Antibody variants against an ArnR1-like winged helix protein

A loop serine, contacted through both its backbone and its side chain, is the most distinctive residue of this site on an ArnR1-like winged helix-turn-helix domain-containing protein from Desulfobacterales. The binder is an antibody Fv. All structures and binding outcomes here come from a predictive model, not from measurement.

Target: MSRDIKDIKKDILDQFRAIEGEENDVIPENWLIEEYLPFLNSFEKRDFEKAIKQLAAKGFLKYEMKGSVPKLKLTEKGANLIH

Starting design: VH: EVQLVESGGGLVQPGGSLRLSCAASGFNLEYFTMNWVRQAPGKGLEWVGEIYMKVFDYTTHYAESVKGRFTISRDDSKNSLYLQMNSLKTEDTAVYYCARLGTSSSDNPNSVLHKHPWGQGTTVTVSS VL: DIVMTQTPLSLSVTPGQPASISCKSSQSLLDSDGDNLLNWVLQKPGQSPQRLIYEASNRSSGVPDRFSGSGSGTDFTLKISRVEAEDVGVYYCMQEYYGYTFGQGTKLEIK

The two are predicted to dock like this:
């Protein structure tokens, strides 16, 4: 069974839980680039794009394109959600 | 090993067109913003433009000197980056590099995120 | 565009002596996280450029500790504590605050 968008959102939030994430903490770039994205199929990668946009639209994440990879930052609302 | 290799340079007349390619190996291009940088003979480095990854809709930005004439594209399935150059001028004569310029970091000392590769460059000569 | 101005444009140094290169930006490179988005890049003769310093003061992997960066906002400095023959080349500052812009370059030669 492929991972759906709800599973992908959970994986993202669980990674913040694993690092005991606080407001403004960035998701570990090595996890994202080396441990997570390479193991998604093309449909799941598309759903990853949607998942981060939806989490951002709900105010749980913010993201910015500084550097060579996206910085996915936990918001205060996101930190309250994962704790 | 992380590498970038440019190709497609050559001699072209003013007003002509040329397409450069950049092949990546040792990392997946699809996860990174990529850049083109050029260097005119005996001159300094000049940023040409950037292209974002798919999650940011492959958004591009260009230096003012090349806007409207140059187009950056990528084919992540071929791990390749491209620069289409149209309406070439003599001042476009340069060595063209592809590069991963943006800063990234990792707690893993062996991570590709610590690398900031540049290719060897490909020479474009625009001569009337 | 953010303009980057380097001084000097050329430097001739006796081996073992220090070298210092200044870079000034037309606007602040300090981001909302408190990071200065300024890099130093070296192009050795006949080679492709390579990054030396990121975020004003952090050495890239494999860069000797005789290289150090400092500064904030608009004024930045690269220092080489003791110049060696292998340090010959052209040094560029590069901003990554908005797009990318290189300084004019500083050519380092051994006398």

Numbering runs sequentially along each chain, not by an antibody scheme, and residues with no heavy-chain or light-chain label are the target's. The serine is Ser68, in the loop from Met65 to Pro70. Nearby helices present nonpolar Ile33, Leu37 and Ile52 among charged residues.

Round 1 makes heavy-chain Thr33Ala in CDR-H1, where the threonine rests against Ser68 and shares a backbone hydrogen bond with it. The variant is more likely to bind, by the model, and becomes the incumbent, the design on which further edits are made. Alanine keeps both contacts, while heavy-chain Tyr52 gains a hydrogen bond to the Lys66 backbone and heavy-chain Leu113 meets Glu34. A smaller side chain may let the target loop settle better.

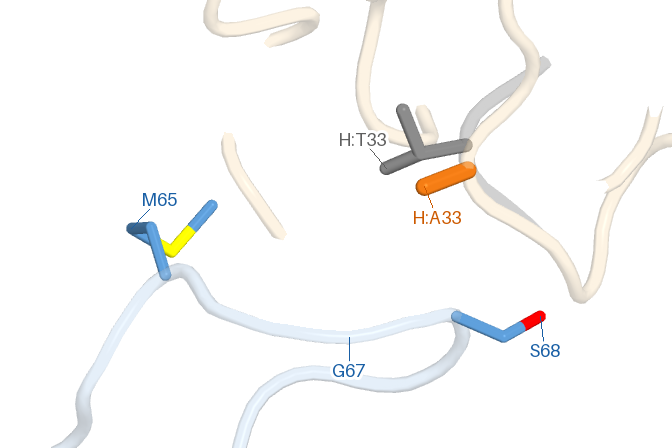
Heavy-chain Thr33Ala, with the old side chain gray, the new one orange, and target Met65, Gly67 and Ser68 blue. In every panel, a dashed line is a polar contact in that particular model; a bond that most other predictions lack is treated as absent in the text.

Round 2 tries heavy-chain Phe56Lys in CDR-H2. The ring lies against Ile52, Tyr63, Met65, Pro70 and Leu72. By the model, binding is far less likely, and the incumbent stays. The variant cannot be placed reliably, probably because a charge suits this nonpolar patch poorly.

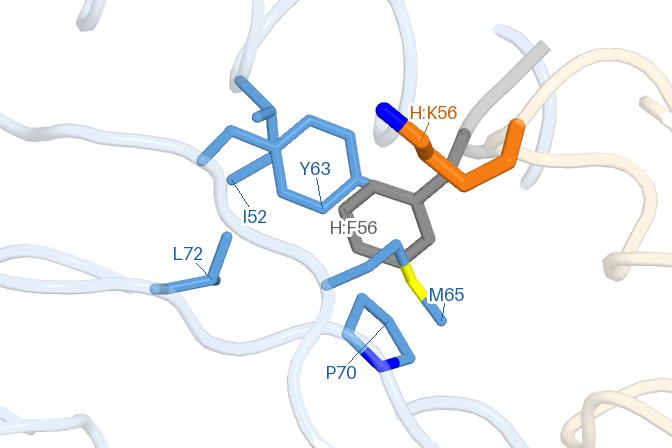
Heavy-chain Phe56Lys with target Ile52, Tyr63, Met65, Pro70 and Leu72.

Round 3 moves next door with heavy-chain Val55Lys, where valine grazes Lys45, Phe48, Glu49 and Ile52. The model makes this variant far less likely to bind. No dependable complex emerges. Although Glu49 offers a counter-charge, the partly nonpolar space may not accommodate a long, charged side chain.

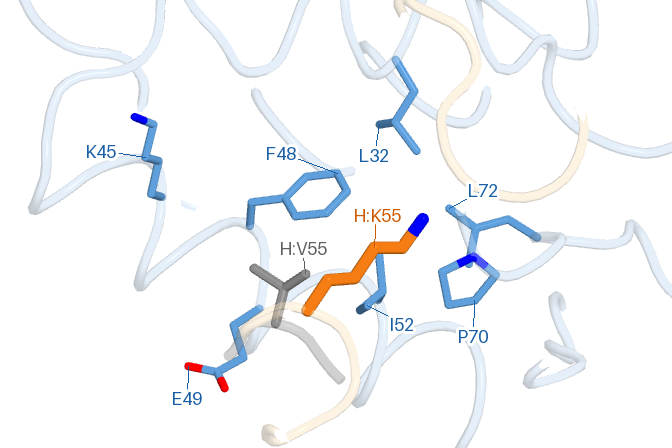
Heavy-chain Val55Lys, laid onto the earlier design's pose, with target Lys45, Phe48, Glu49 and Ile52.

Round 4 combines heavy-chain Ala33Tyr, heavy-chain Thr103Glu and light-chain Asp31Trp. The alanine holds Ser68, the CDR-H3 threonine skims Glu29, Gly67 and Ser68, and the CDR-L1 aspartate pairs with Lys71. The combination is less likely to bind, by the model, and is dropped. Tyrosine spreads over the loop, tryptophan reaches Glu64 and Lys66, and glutamate pairs with Lys71 but sits near Glu29. That repulsion may contribute, as may the loss of heavy-chain Tyr52's hydrogen bonds to the loop and light-chain Asp33's salt bridge to Lys73.

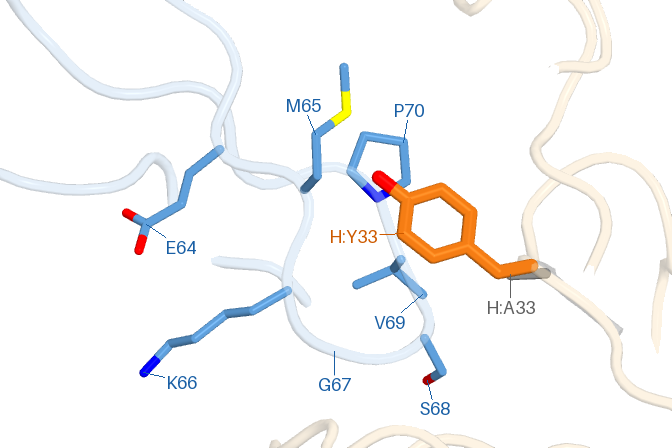
Heavy-chain Ala33Tyr with target Met65, Gly67, Ser68 and Val69.

Round 5 introduces heavy-chain Asp57Lys, Gly102Lys and Val112Lys. The aspartate pairs with Lys53 close to Glu49, the glycine brushes Gly67 and Ser68, and the valine just reaches Glu34. Binding becomes far less likely, by the model. There is no trustworthy pose to inspect; repulsion from Lys53 and crowding at the loop are both plausible.

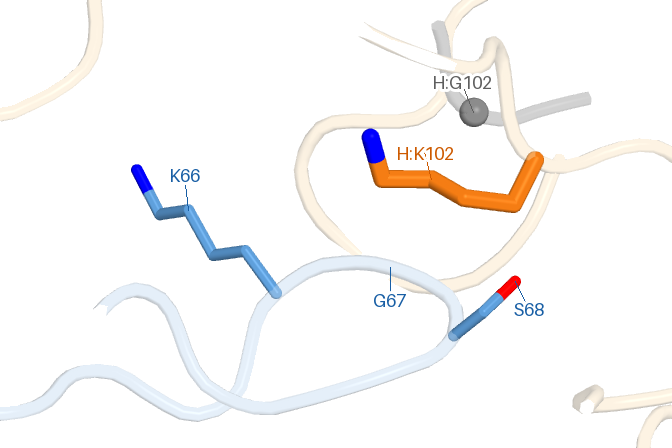
Heavy-chain Gly102Lys with target Lys66, Gly67 and Ser68.

Round 6 makes heavy-chain Tyr52Ala with light-chain Asp33Ser and Asp35Tyr. The tyrosine touches Met65 and Pro70 and hydrogen-bonds to the loop backbone. Light-chain Asp33 bridges to Lys71 and Lys73, while light-chain Asp35 has no regular partner. The model rates the variant less likely to bind. Alanine retains only Met65, serine bonds to the Asn24 backbone, and the new tyrosine finds nothing lasting. Losing the ring, the charge pairs or both could explain it.

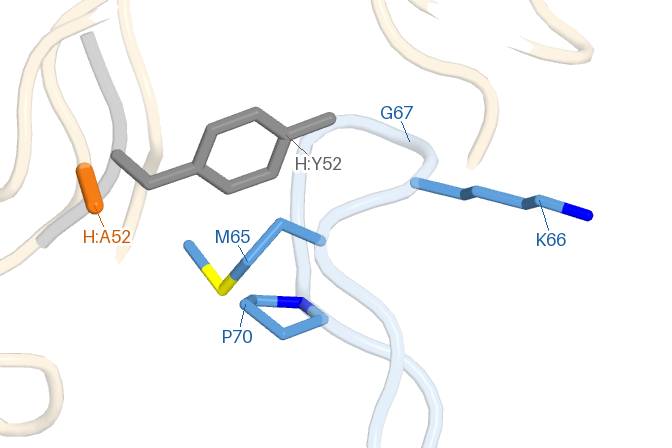
Heavy-chain Tyr52Ala with target Met65, Lys66, Gly67 and Pro70.

Round 7 tests light-chain Glu96Tyr in CDR-L3, where glutamate only grazes Gly67. This design is far more likely to bind, by the model, and becomes the incumbent. The tyrosine lies against Val69, and its backbone hydrogen-bonds to Ser68. The antibody repositions: heavy-chain Ala33 releases Ser68, and light-chain Asp31 and Asp33 both pair with Lys66. Exchanging a little-used charge for a ring probably gives the light chain a better hold on the loop.

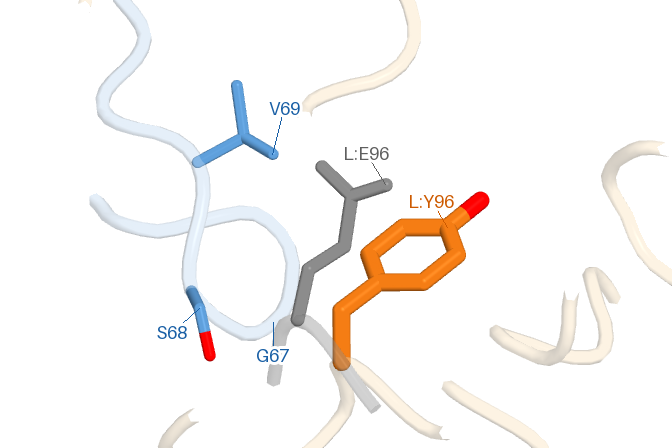
Light-chain Glu96Tyr with target Gly67, Ser68 and Val69.

Round 8 is heavy-chain Val55Leu, at a valine now resting on Ile52. By the model, it is less likely to bind than the incumbent. Leucine adds Glu49 and Pro70, but the pose moves, taking heavy-chain Tyr52 off Pro70 and heavy-chain Phe56 off Lys71 and Leu72. The longer side chain seems to gain its contacts at its neighbors' expense.

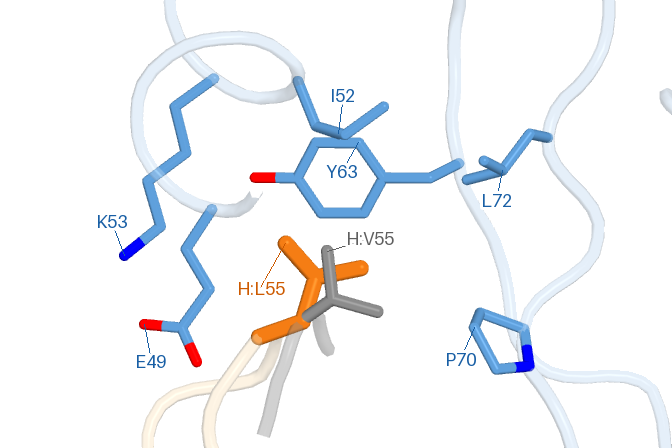
Heavy-chain Val55Leu with target Glu49, Ile52, Pro70 and Leu72.

Round 9 brings heavy-chain Tyr31Phe, Asp57Gly and Ser111Tyr. The tyrosine covers Ile33, Leu37 and Pro38 and hydrogen-bonds to Lys45, the aspartate pairs with Lys53, and the serine bonds to Glu34. The model finds binding less likely. Phenylalanine touches Leu37 and Lys45, glycine has no stable contact, and the new tyrosine lies on Glu34 and bonds to Glu35. Those gains apparently fail to repay the polar links lost at both lysines.

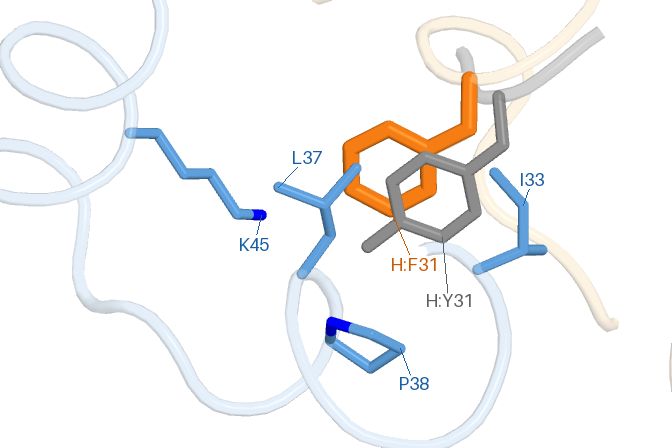
Heavy-chain Tyr31Phe with target Ile33, Leu37, Pro38 and Lys45.

Round 10 makes light-chain Tyr98Asn, at a CDR-L3 residue in faint contact with Ser68. The variant is about as likely to bind, by the model, and the incumbent is kept. Asparagine's contact is equally faint, suggesting that this side chain contributes little.

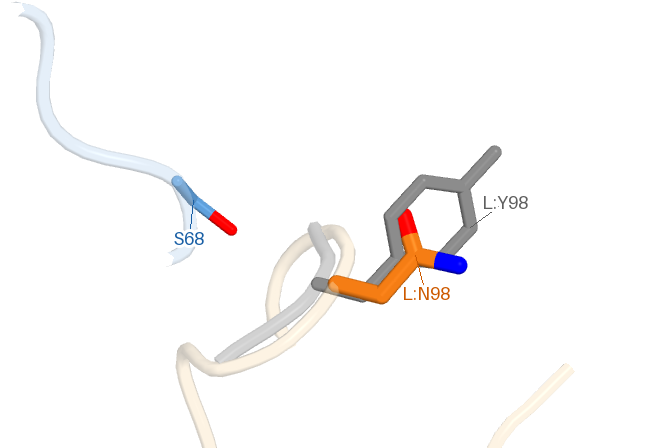
Light-chain Tyr98Asn with target Ser68.

Round 11 joins heavy-chain Phe32Trp and Lys54Phe to light-chain Tyr100Asn. The phenylalanine sits on Ile33, the lysine forms a salt bridge with Glu49, and the tyrosine leans on Ser68. By the model, the result is far less likely to bind. Tryptophan still meets Ile33, but the new phenylalanine only skims the target and asparagine leaves Ser68. The missing salt bridge is a likely contributor, especially as heavy-chain Asp57 now lies near the like-charged Glu49.

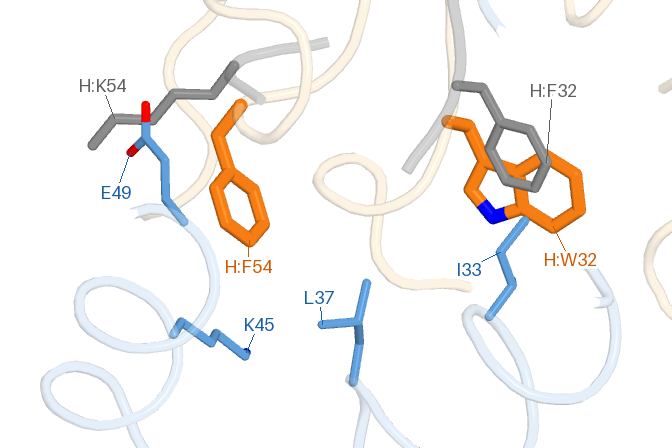
Heavy-chain Lys54Phe and Phe32Trp with target Ile33, Leu37, Lys45 and Glu49.

Round 12 tries heavy-chain Tyr31Glu, replacing the ring that spans Ile33, Leu37 and Pro38 and bonds to Lys45. The modelled likelihood of binding falls sharply. Glutamate keeps only Leu37, and in the altered pose heavy-chain Lys54 loses Glu49. This surface appears to need aromatic cover more than a negative charge near Lys45.

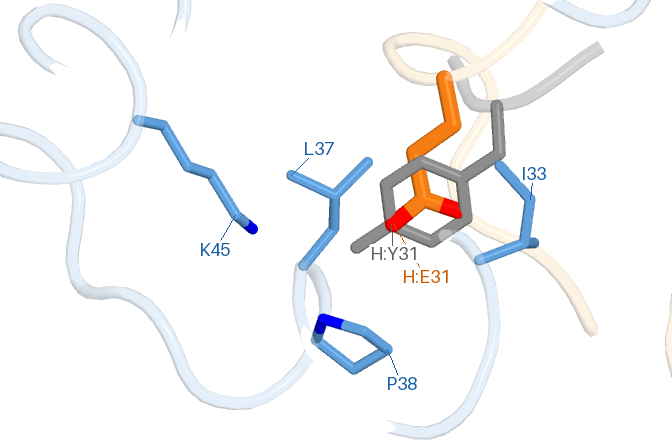
Heavy-chain Tyr31Glu with target Ile33, Leu37, Pro38 and Lys45.

Round 13 makes light-chain Asp33Glu, lengthening an acid paired with Lys66. The model leaves the chance of binding about the same, so the edit is not carried forward. Glutamate reaches Lys73 as well as Lys66. The extra salt bridge may be offset by the cost of ordering a more flexible side chain.

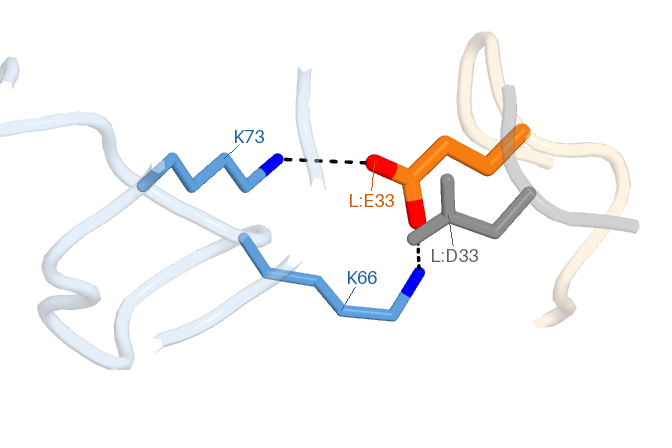
Light-chain Asp33Glu with target Lys66 and Lys73.

Round 14 changes the other partner of Lys66 through light-chain Asp31Tyr. This variant is less likely to bind, by the model. Tyrosine hydrogen-bonds to Glu64 and lies along Lys66 and Lys71, but the antibody shifts, costing heavy-chain Lys54 its bridge to Glu49 and heavy-chain Val55 its contact with Ile52. The lost charge pairs and disturbed CDR-H2 may outweigh the new packing.

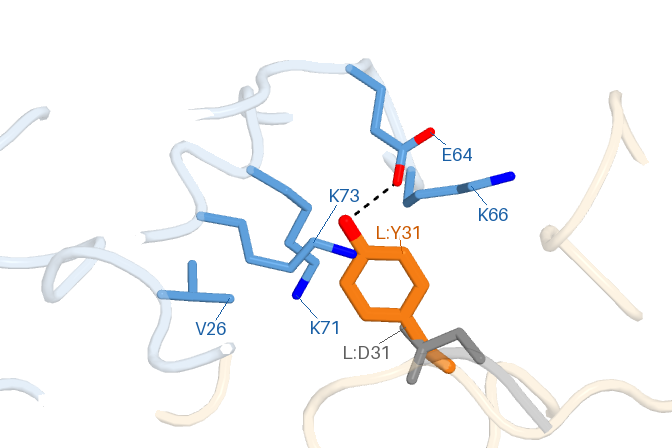
Light-chain Asp31Tyr, with the old binder laid onto the new pose, beside target Glu64, Lys66, Lys71 and Lys73.

Round 15 combines heavy-chain Met53Val, Val55Leu and Ser105Lys. The methionine has no persistent contact, the valine touches Ile52, and the serine hydrogen-bonds to Glu29. By the model, the design is more likely to bind, and it becomes the incumbent. The new valine meets Pro70, leucine spans Glu49, Ile52, Tyr63 and Pro70, and lysine bonds to Glu29 through its backbone. The pose adjusts, returning heavy-chain Ala33 to Ser68. Since the leucine alone is unfavorable in round 8, its companions evidently matter. The smaller valine may make room for it, though neither companion is tested separately.

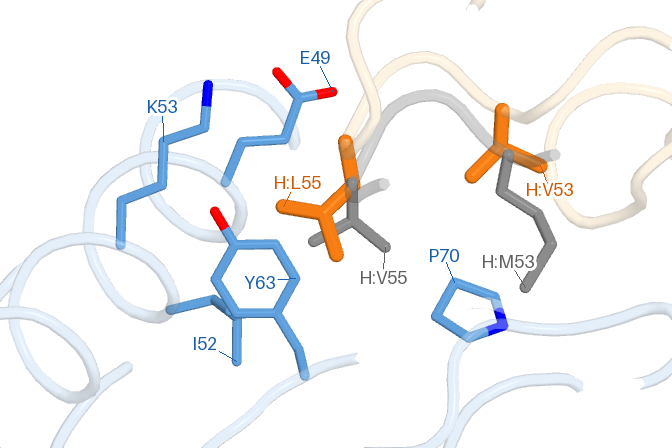
Heavy-chain Val55Leu and Met53Val with target Glu49, Ile52, Tyr63 and Pro70.

Round 16 makes heavy-chain Ala33Phe, Phe56Tyr and Ser111Tyr. The alanine holds Ser68, the phenylalanine contacts Tyr63, Glu64, Met65 and Pro70, and the serine bonds to Glu34. The model judges binding far less likely. In a changed pose, the new phenylalanine trades Ser68 for Pro70, heavy-chain Tyr56 keeps only Tyr63 and Pro70, and heavy-chain Tyr111 reaches Glu34 and Glu35. Added bulk beside the loop may be what displaces heavy-chain Val53 from Pro70.

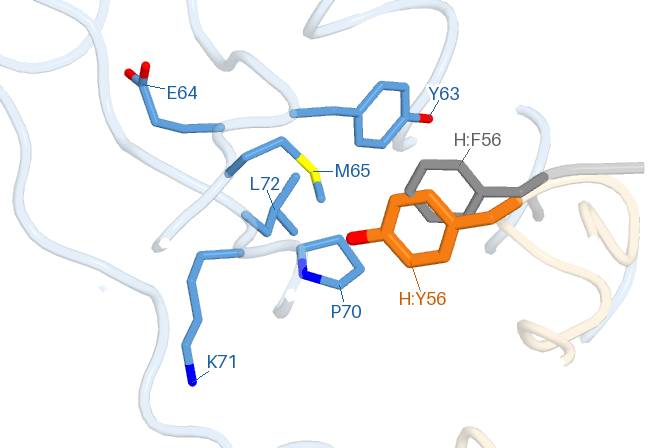
Heavy-chain Phe56Tyr with target Tyr63, Glu64, Met65 and Pro70.

Round 17 tests heavy-chain Tyr31Phe and Leu55Phe with light-chain Leu37Ile. The tyrosine covers its helical patch and bonds to Lys45, the heavy-chain leucine spans Glu49, Ile52, Tyr63 and Pro70, and the light-chain leucine rests on Lys66. The variant is far less likely to bind, by the model. Heavy-chain Phe31 keeps the nonpolar patch but loses Lys45, heavy-chain Phe55 exchanges Pro70 for Lys53, and isoleucine scarcely reaches Lys66. Several modest losses probably add up.

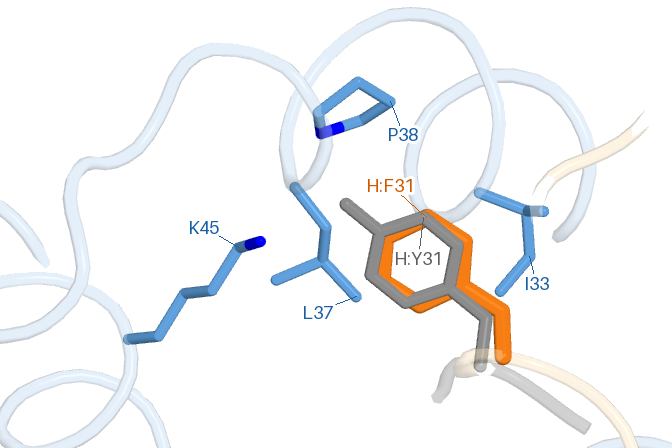
Heavy-chain Tyr31Phe with target Ile33, Leu37, Pro38 and Lys45.

The best design overall is the round 15 incumbent, carrying heavy-chain Thr33Ala, Met53Val, Val55Leu and Ser105Lys with light-chain Glu96Tyr. By the model, it is far more likely to bind than the start, and its interface is predicted with confidence.

Final design: VH: EVQLVESGGGLVQPGGSLRLSCAASGFNLEYFAMNWVRQAPGKGLEWVGEIYVKLFDYTTHYAESVKGRFTISRDDSKNSLYLQMNSLKTEDTAVYYCARLGTSKSDNPNSVLHKHPWGQGTTVTVSS VL: DIVMTQTPLSLSVTPGQPASISCKSSQSLLDSDGDNLLNWVLQKPGQSPQRLIYEASNRSSGVPDRFSGSGSGTDFTLKISRVEAEDVGVYYCMQYYYGYTFGQGTKLEIK

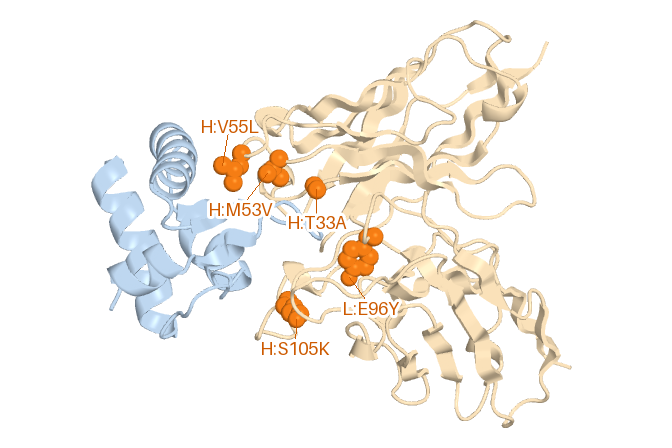
The whole final complex, with the target pale blue, the binder pale orange and side chains that differ from the start as orange spheres.

The predictions favor an interface carried mainly by the heavy chain. Heavy-chain Tyr31 supplies a ring for target Ile33, Leu37 and Pro38 and a hydroxyl for Lys45. The patch around Ile52, Tyr63, Met65 and Pro70 suits heavy-chain Phe56 and an aliphatic residue at heavy-chain position 55, with leucine favored only alongside heavy-chain Val53 and Lys105. Around these patches, heavy-chain Glu30, Lys54 and Asp57 complement target Lys45, Glu49 and Lys53 respectively.

At the Ser68 loop, the predictions favor a small alanine at heavy-chain position 33 and CDR-L1 acids facing the nearby lysines. They also favor tyrosine over glutamate at light-chain position 96, although its direct contacts do not persist in the final pose. Best avoided are lysine at heavy-chain positions 55 and 56, glutamate at heavy-chain position 31, and larger side chains that gain local contacts while pulling CDR-H2 away from its own.